# Fitting a minibinder to the helical face of a bacterial tautomerase

The target, a bacterial tautomerase: MPHLQFEINKKVSDDSKEEFVNEIRKTFSEIMDTGVDHIAISIREYDKYSLTIGRASFTDDICLMNLDIREGRTIEKRRELALAYMEIVKENFGINQKNQYITFTEHKGEDFHLVEKYLASWETGEDPLA

The starting design, a 77-residue minibinder: HFYSREELQRAIRRALEQLEGAPDTIENRYLRRRLRTLLVLLEQAREGGEGSAEVLAYIERRFANVERERRERERNQ

Folding the sequences together gives this model.
């Protein structure tokens, strides 16, 4: 069960957020071979000057991402996901890809907890609730 | 099966060109984005480096998945 965190320095409509979330879920499920029901997403909106990347001006639109995922996904999958997410952010929020930054934080399966159970083991393609 | 980086790149670009002529549906935009992502991934992959064969094989599998979905959508139209 991932927790996908998006930080942007602009306001977006509820409709844009819903469309964005649907695309993020679909893309994660397709690349990472998992179901969509337990993909957790947060979107945080900041003031314009509250997010920066060193190459950007303070008036540029910025997106920072931290993708908390279970360990064991290959580097190729993580690289494809990163590129896909940069495109989704550009298409939905109009943020230039050069002003986007992504980090992955990997966790052991045992560090994920759902009301139904904790994830004692996980393999590619498994339903998180299996 | 693709035998070289150049052949894979040409195949993906051709598929994108075909989708550029297709209707601008949500599904077709999604397929185009997936193909663009694979092209960038391929361009970023260094030739001859450690793991280069694994990256090409990965991209080939992902491209095959996109092409299968395209064929299924075309049959169902």
């Amino acid at each position: 069960m991932p927790h996908l965190q998006f930080e942007i320095n602009k306001k977006v409509s509820d409709d844009s957020k819903e469309e964005f979330v649907n695309e993020i879920r679909k893309t994660f499920s397709e690349i990472m071979d998992t179901g969509v029901d337990h993909i957790a997403i947060s979107i945080r909106e900041y003031d314009k000057y509250s997010l920066t990347i060193g190459r950007a001006s303070f008036t540029d639109d910025i997106c920072l991402m931290n993708l908390d995922i279970r360990e064991g996904r290959t580097i190729e999958k993580r690289r494809e996901l990163a590129l896909a997410y940069m495109e989704i952010v550009k298409e939905n929020f109009g943020i230039n890809q050069k002003n986007q930054y992504i980090t992955f934080t990997e966790h052991k399966g045992e560090d994920f907890h759902l009301v139904e159970k904790y994830l004692a083991s996980w393999e590619t393609g498994e339903d998180p609730l299996a | 099966h693709f035998y070289s980086r150049e052949e894979l790149q040409r195949a993906i670009r051709r598929a994108l060109e075909q989708l550029e002529g297709a209707p601008d549906t949500i599904e077709n935009r999604y397929l185009r984005r997936r193909l663009r992502t694979l092209l960038v991934l391929l361009e970023q992959a260094r030739e001859g480096g450690e793991g280069s064969a694994e990256v090409l094989a990965y991209i080939e599998r992902r491209f095959a998945n996109v092409e299968r979905e395209r064929r299924e959508r075309e049959r169902n139209q």

The target site was helical and rich in glutamates, including Glu23, Glu30, Glu76, Glu80, Glu87 and Glu91. Among them lay the nonpolar Ile31, Leu83, Ala84 and Ile88, and the basic Lys26, Lys77 and Arg79. The binder met this surface with its second and third helices. All structures and binding effects here, however plausible, were computed rather than measured.

## The second helix

The first mutant had valine in place of Tyr30, histidine in place of Arg34 and alanine in place of Arg36, plus serine in place of third-helix Glu54. Computed binding went down. His34 kept a hydrogen bond to target Glu30 but not the salt bridge, and Ala36 lost the bridges to target Glu87 and Glu91. Removing positive charge from an acidic site probably outweighed Ser54's new hydrogen bond to target Glu76.

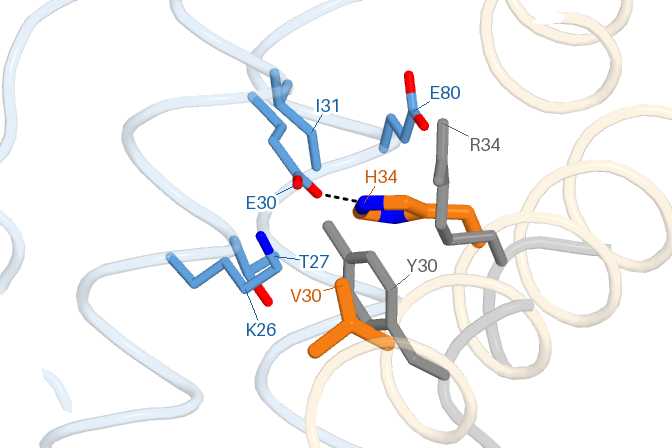
His34 and Val30 near target Lys26, Glu30 and Ile31, with old side chains gray, new ones orange and target residues blue. The close-ups each come from a single predicted structure, whose polar contacts are dashed; some don't hold up in repeat predictions, and the text doesn't count them.

With valine in place of Thr37, the modelled interface improved. Both residues packed against target Glu80, Leu83 and Ala84. Valine has threonine's shape with a methyl replacing the hydroxyl, which likely suited this largely nonpolar spot. This became the best design so far.

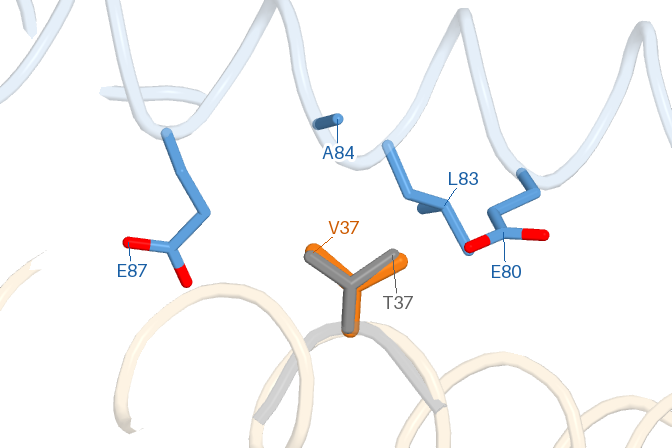
Valine in place of Thr37, beside target Glu80, Leu83 and Ala84.

Glutamine in place of Tyr30, proline in place of Arg34, tyrosine in place of Leu41 and alanine in place of third-helix Arg62 were together predicted to weaken binding. Tyr41 reached target Glu76 but left Glu80, and the salt bridges from binder positions 34 and 62 disappeared. Proline may also have strained the helix.

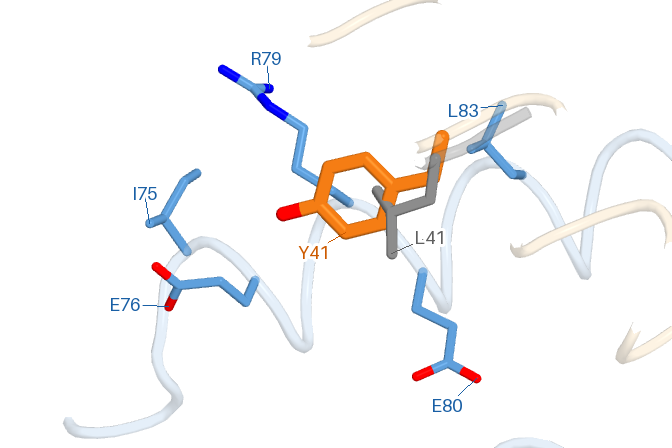
Tyrosine in place of Leu41, near target Glu76, Arg79 and Leu83.

## Around the arginines at 33 and 62

Another mutant combined glutamine in place of Arg33, isoleucine in place of Val40, alanine in place of Glu54 and glutamine in place of Arg62. Computed binding fell sharply. No reliable pose emerged, so new contacts could not be read. Arg33 had bridged target Glu23 and Glu91, and Arg62 target Glu30 and Glu80; neutralizing both was a plausible cause.

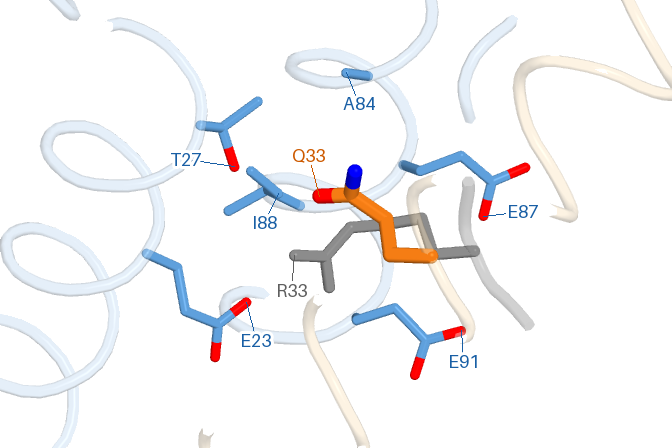
Glutamine in place of Arg33, near target Glu23, Glu87 and Glu91.

Histidine in place of Arg33, on its own, was expected to reduce affinity greatly. His33 hydrogen-bonded to target Glu91, but both salt bridges and the packing on target Glu87 and Ile88 were gone. Shorter and mostly uncharged, histidine apparently could not span the same distance.

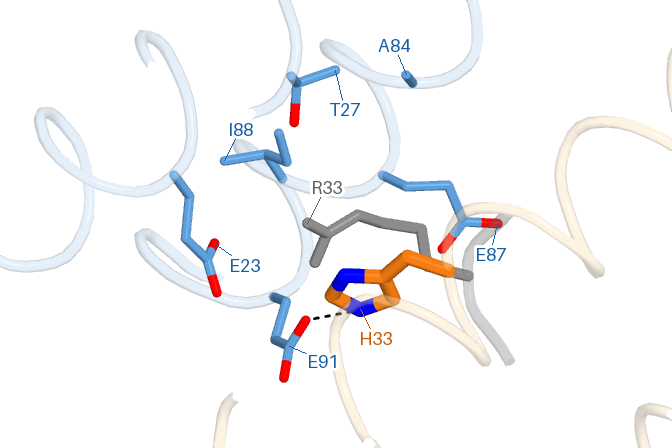
Histidine in place of Arg33, among target Glu23, Ile88 and Glu91.

The modelled interface deteriorated with serine in place of Arg62. A hydrogen bond to target Glu80 replaced the bridges to Glu30 and Glu80. Binder Arg34 switched from target Glu30 to Glu80, seemingly without making up for the missing charge.

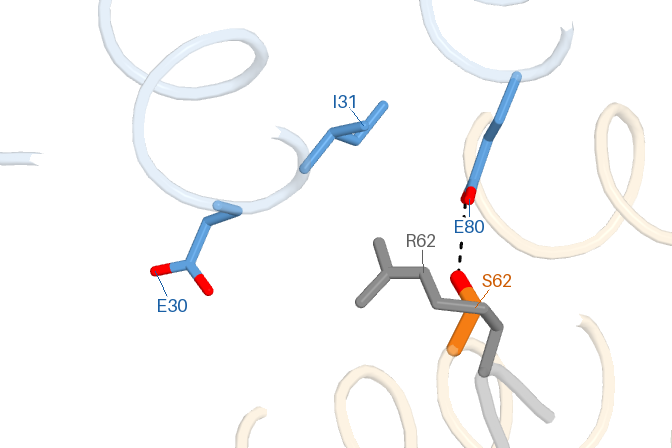
Serine in place of Arg62, near target Glu30 and Glu80.

Glutamine in place of Arg36, asparagine in place of Leu38 and leucine in place of third-helix Tyr58 were predicted to weaken binding severely. The complex could not be modelled with confidence. The swaps removed Arg36's bridges and a ring that had lain against target Glu76, Lys77 and Glu80, while Leu38 had only grazed the target. Their separate costs remained unknown.

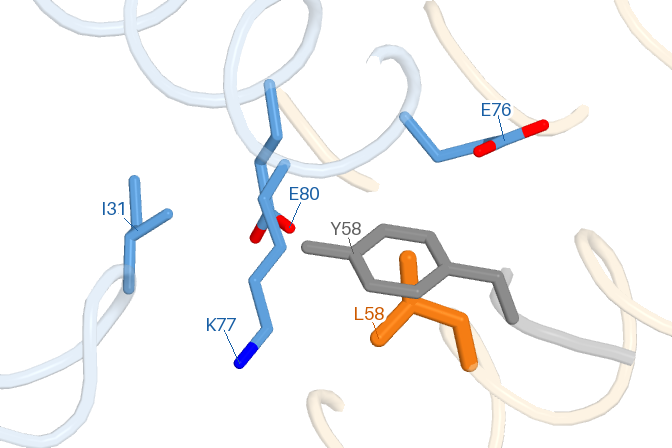
Leucine in place of Tyr58, near target Glu76, Lys77 and Glu80.

Lysine in place of Arg62 left computed binding about level. It preserved the bridges to target Glu30 and Glu80, suggesting that a long, positive side chain mattered more than arginine itself. The best design so far retained Arg62.

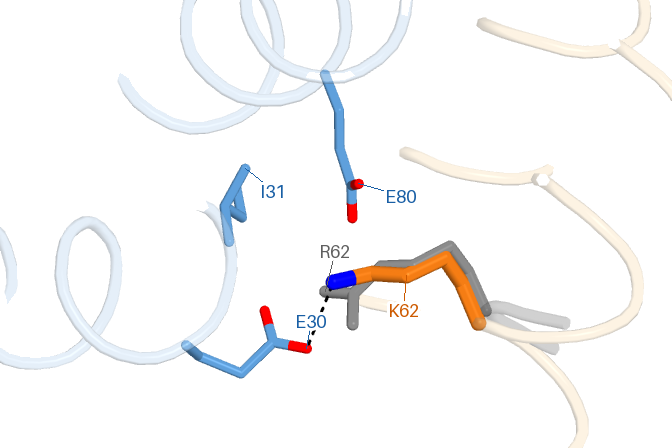
Lysine in place of Arg62, near target Glu30 and Glu80.

Next came serine in place of Arg33, phenylalanine in place of Val40, leucine in place of Glu54 and tyrosine in place of Arg62. Computed binding dropped steeply, leaving no trustworthy pose. Leu54 removed a negative charge near target Glu76, but losing both bridging arginines probably dominated.

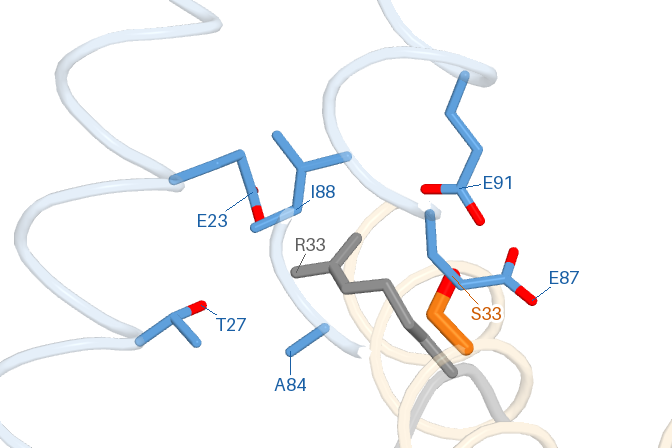
Serine in place of Arg33, laid onto the earlier design's pose near target Glu23 and Glu91.

## The patch around target Leu83

With asparagine in place of Val37, the modelled interface deteriorated markedly. Asn37 still touched target Leu83 but no longer Glu80 or Ala84, and neighboring binder Arg36 lost both salt bridges. A polar amide seemed to fit poorly here, unsettling the surrounding contacts too.

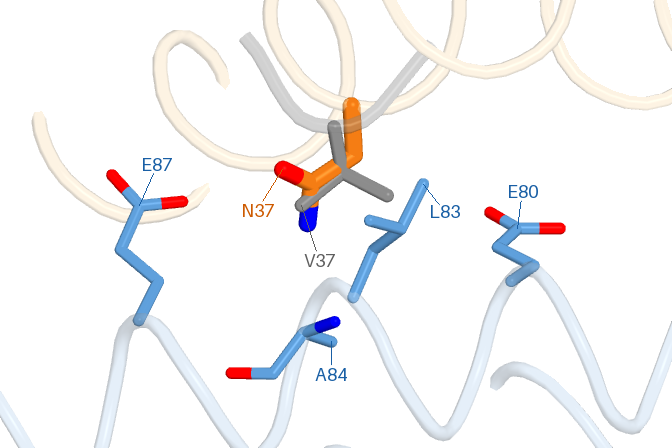
Asparagine in place of Val37, beside target Leu83 and Ala84.

Tyrosine in place of Asn28, methionine in place of Leu41 and histidine in place of Arg73 were expected to enhance affinity. Only position 41 made steady contact: flexible methionine reached target Glu76 instead of Arg79, while keeping Glu80 and Leu83. That may have been a better fit, though no swap was tested alone. All three entered the best design so far.

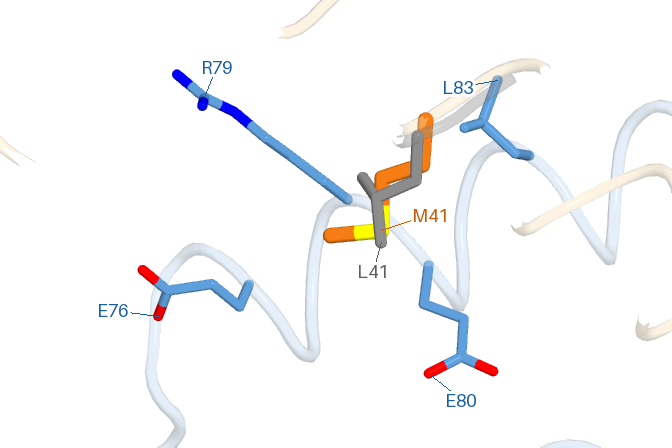
Methionine in place of Leu41, near target Glu76, Glu80 and Leu83.

Serine in place of Arg33, lysine in place of Arg34 and isoleucine in place of Val37 sent computed binding far down. Ser33 formed no bridges, Lys34 held target Glu30 but approached the like-charged Lys26, and Ile37 lost target Glu80. Given the histidine result, losing Arg33 might have sufficed, so isoleucine could not be judged.

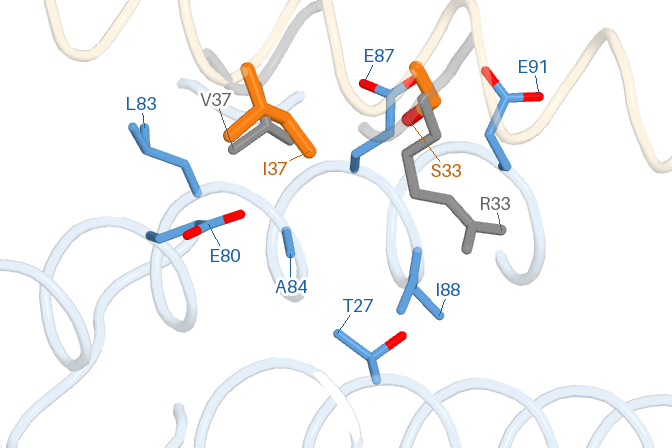
Ile37 and Ser33 near target Leu83, Ala84 and Glu91.

## The third helix and the interface edges

A mutant with phenylalanine in place of Val40, valine in place of Glu54 and phenylalanine in place of Tyr58 was predicted to weaken binding greatly. Phe40 still rested on target Leu83, and Val54 hardly met the target. Lacking a hydroxyl, Phe58 lost the hydrogen bond and packing with target Glu80. That loss, or the bulk at position 40, may have been responsible.

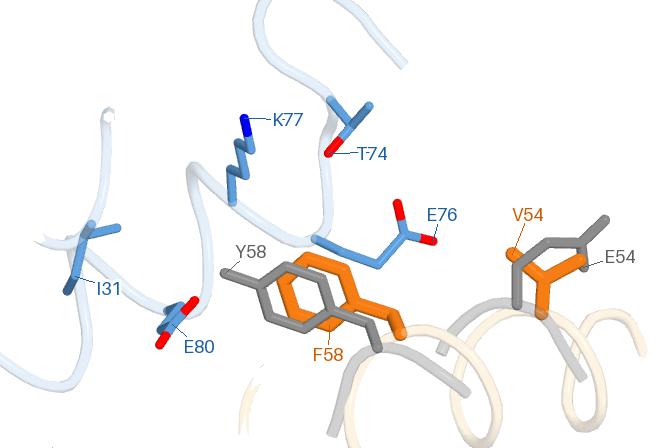
Phe58 and Val54 near target Glu76, Lys77 and Glu80.

Arginine in place of Gln9, in the first helix, left the modelled interface much as it was. Neither residue made steady target contact, so the charge presumably lay too far away to help. The swap was not kept.

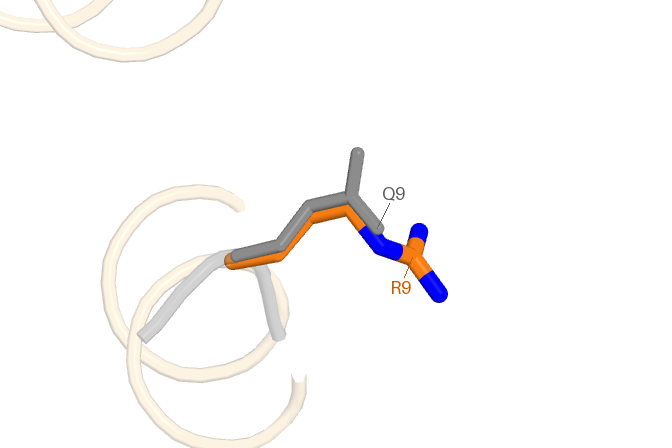
Arginine in place of Gln9, with no target residue close enough to draw.

Phenylalanine in place of Tyr30, arginine in place of Gln44, asparagine in place of Glu54 and glutamate in place of Arg62 were expected to reduce affinity. Phe30 added packing on target Glu23, while Arg44 and Asn54 stayed marginal. Glu62 put a negative charge beside target Glu80, probably turning attraction into repulsion.

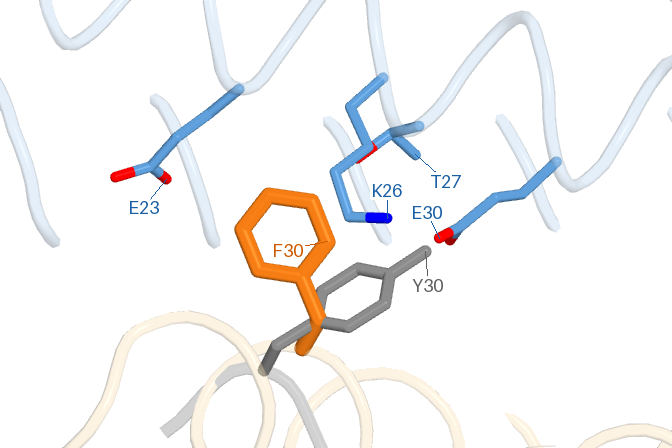
Phenylalanine in place of Tyr30, near target Glu23 and Lys26.

Computed binding went down with tyrosine in place of Arg36, alanine in place of Val40, glutamate in place of Gln44 and phenylalanine in place of Glu69. Tyr36 gave up the bridges to target Glu87 and Glu91, and little Ala40 scarcely reached target Leu83. These losses likely outweighed removing binder Glu69's charge from beside target Glu30. Glu44 found no steady partner.

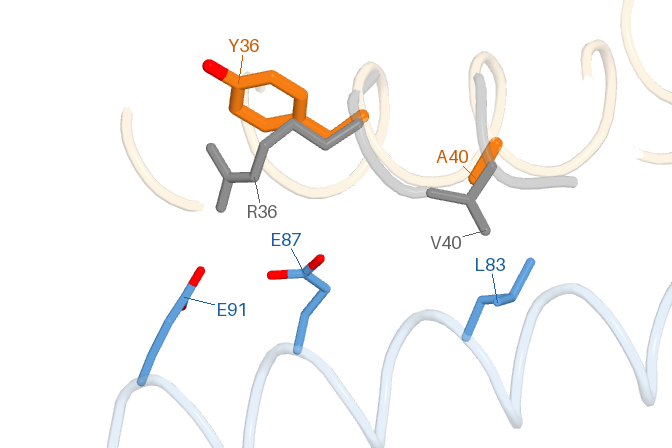
Tyr36 and Ala40 near target Leu83, Glu87 and Glu91.

With histidine in place of Tyr30, methionine in place of Arg34, glutamate in place of Gln44 and arginine in place of Glu54, the modelled interface improved. His30 hydrogen-bonded to target Glu30, and Met34 traded a salt bridge for packing on target Ile31, Glu80 and Ala84. Glu44 now bridged target Arg79, and Arg54 bridged target Glu76. Nonpolar packing and matched charges plausibly shared the credit, and all four swaps were kept.

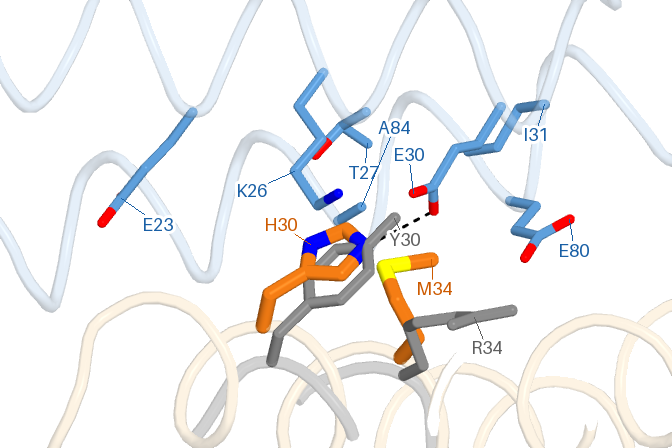
His30 and Met34 near target Lys26, Glu30, Ile31 and Ala84.

## What this target wants

The best design overall: HFYSREELQRAIRRALEQLEGAPDTIEYRHLRRMLRVLLVMLEEAREGGEGSARVLAYIERRFANVERERREHERNQ

It carried Tyr28, His30, Met34, Val37, Met41, Glu44, Arg54 and His73. Its interface was modelled with confidence, and it was predicted to bind far more strongly than the starting design.

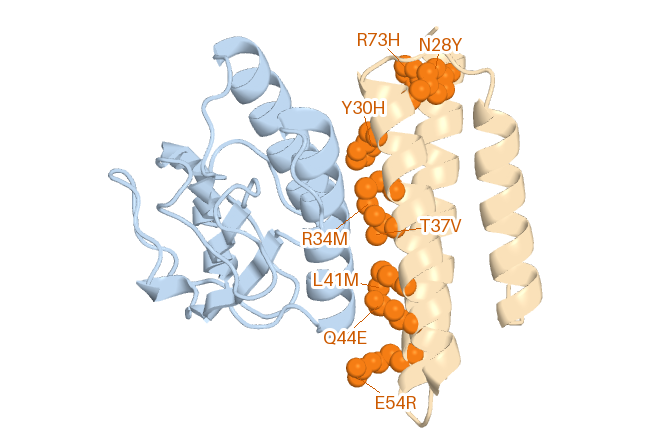
The final complex, with the target pale blue, the binder pale orange and side chains that differ from the start as orange spheres.

The predictions favored a nonpolar center ringed by complementary charges. Single swaps gave the clearest guidance: arginine at binder position 33 for target Glu23 and Glu91, valine at 37 against target Leu83 and Ala84, and arginine or lysine at 62 for target Glu80.

Combined swaps more tentatively supported keeping Arg36 for target Glu87 and Glu91, Val40 for target Leu83, and Tyr58 with its hydroxyl for target Glu80. They also favored flexible methionines at 34 and 41, a hydrogen-bonding histidine at 30, an acid at 44 facing target Arg79, and a base at 54 facing target Glu76.

The changes to avoid, on these predictions, were shortening or neutralizing Arg33, putting a polar side chain at 37, and removing or reversing the positive charge at 62.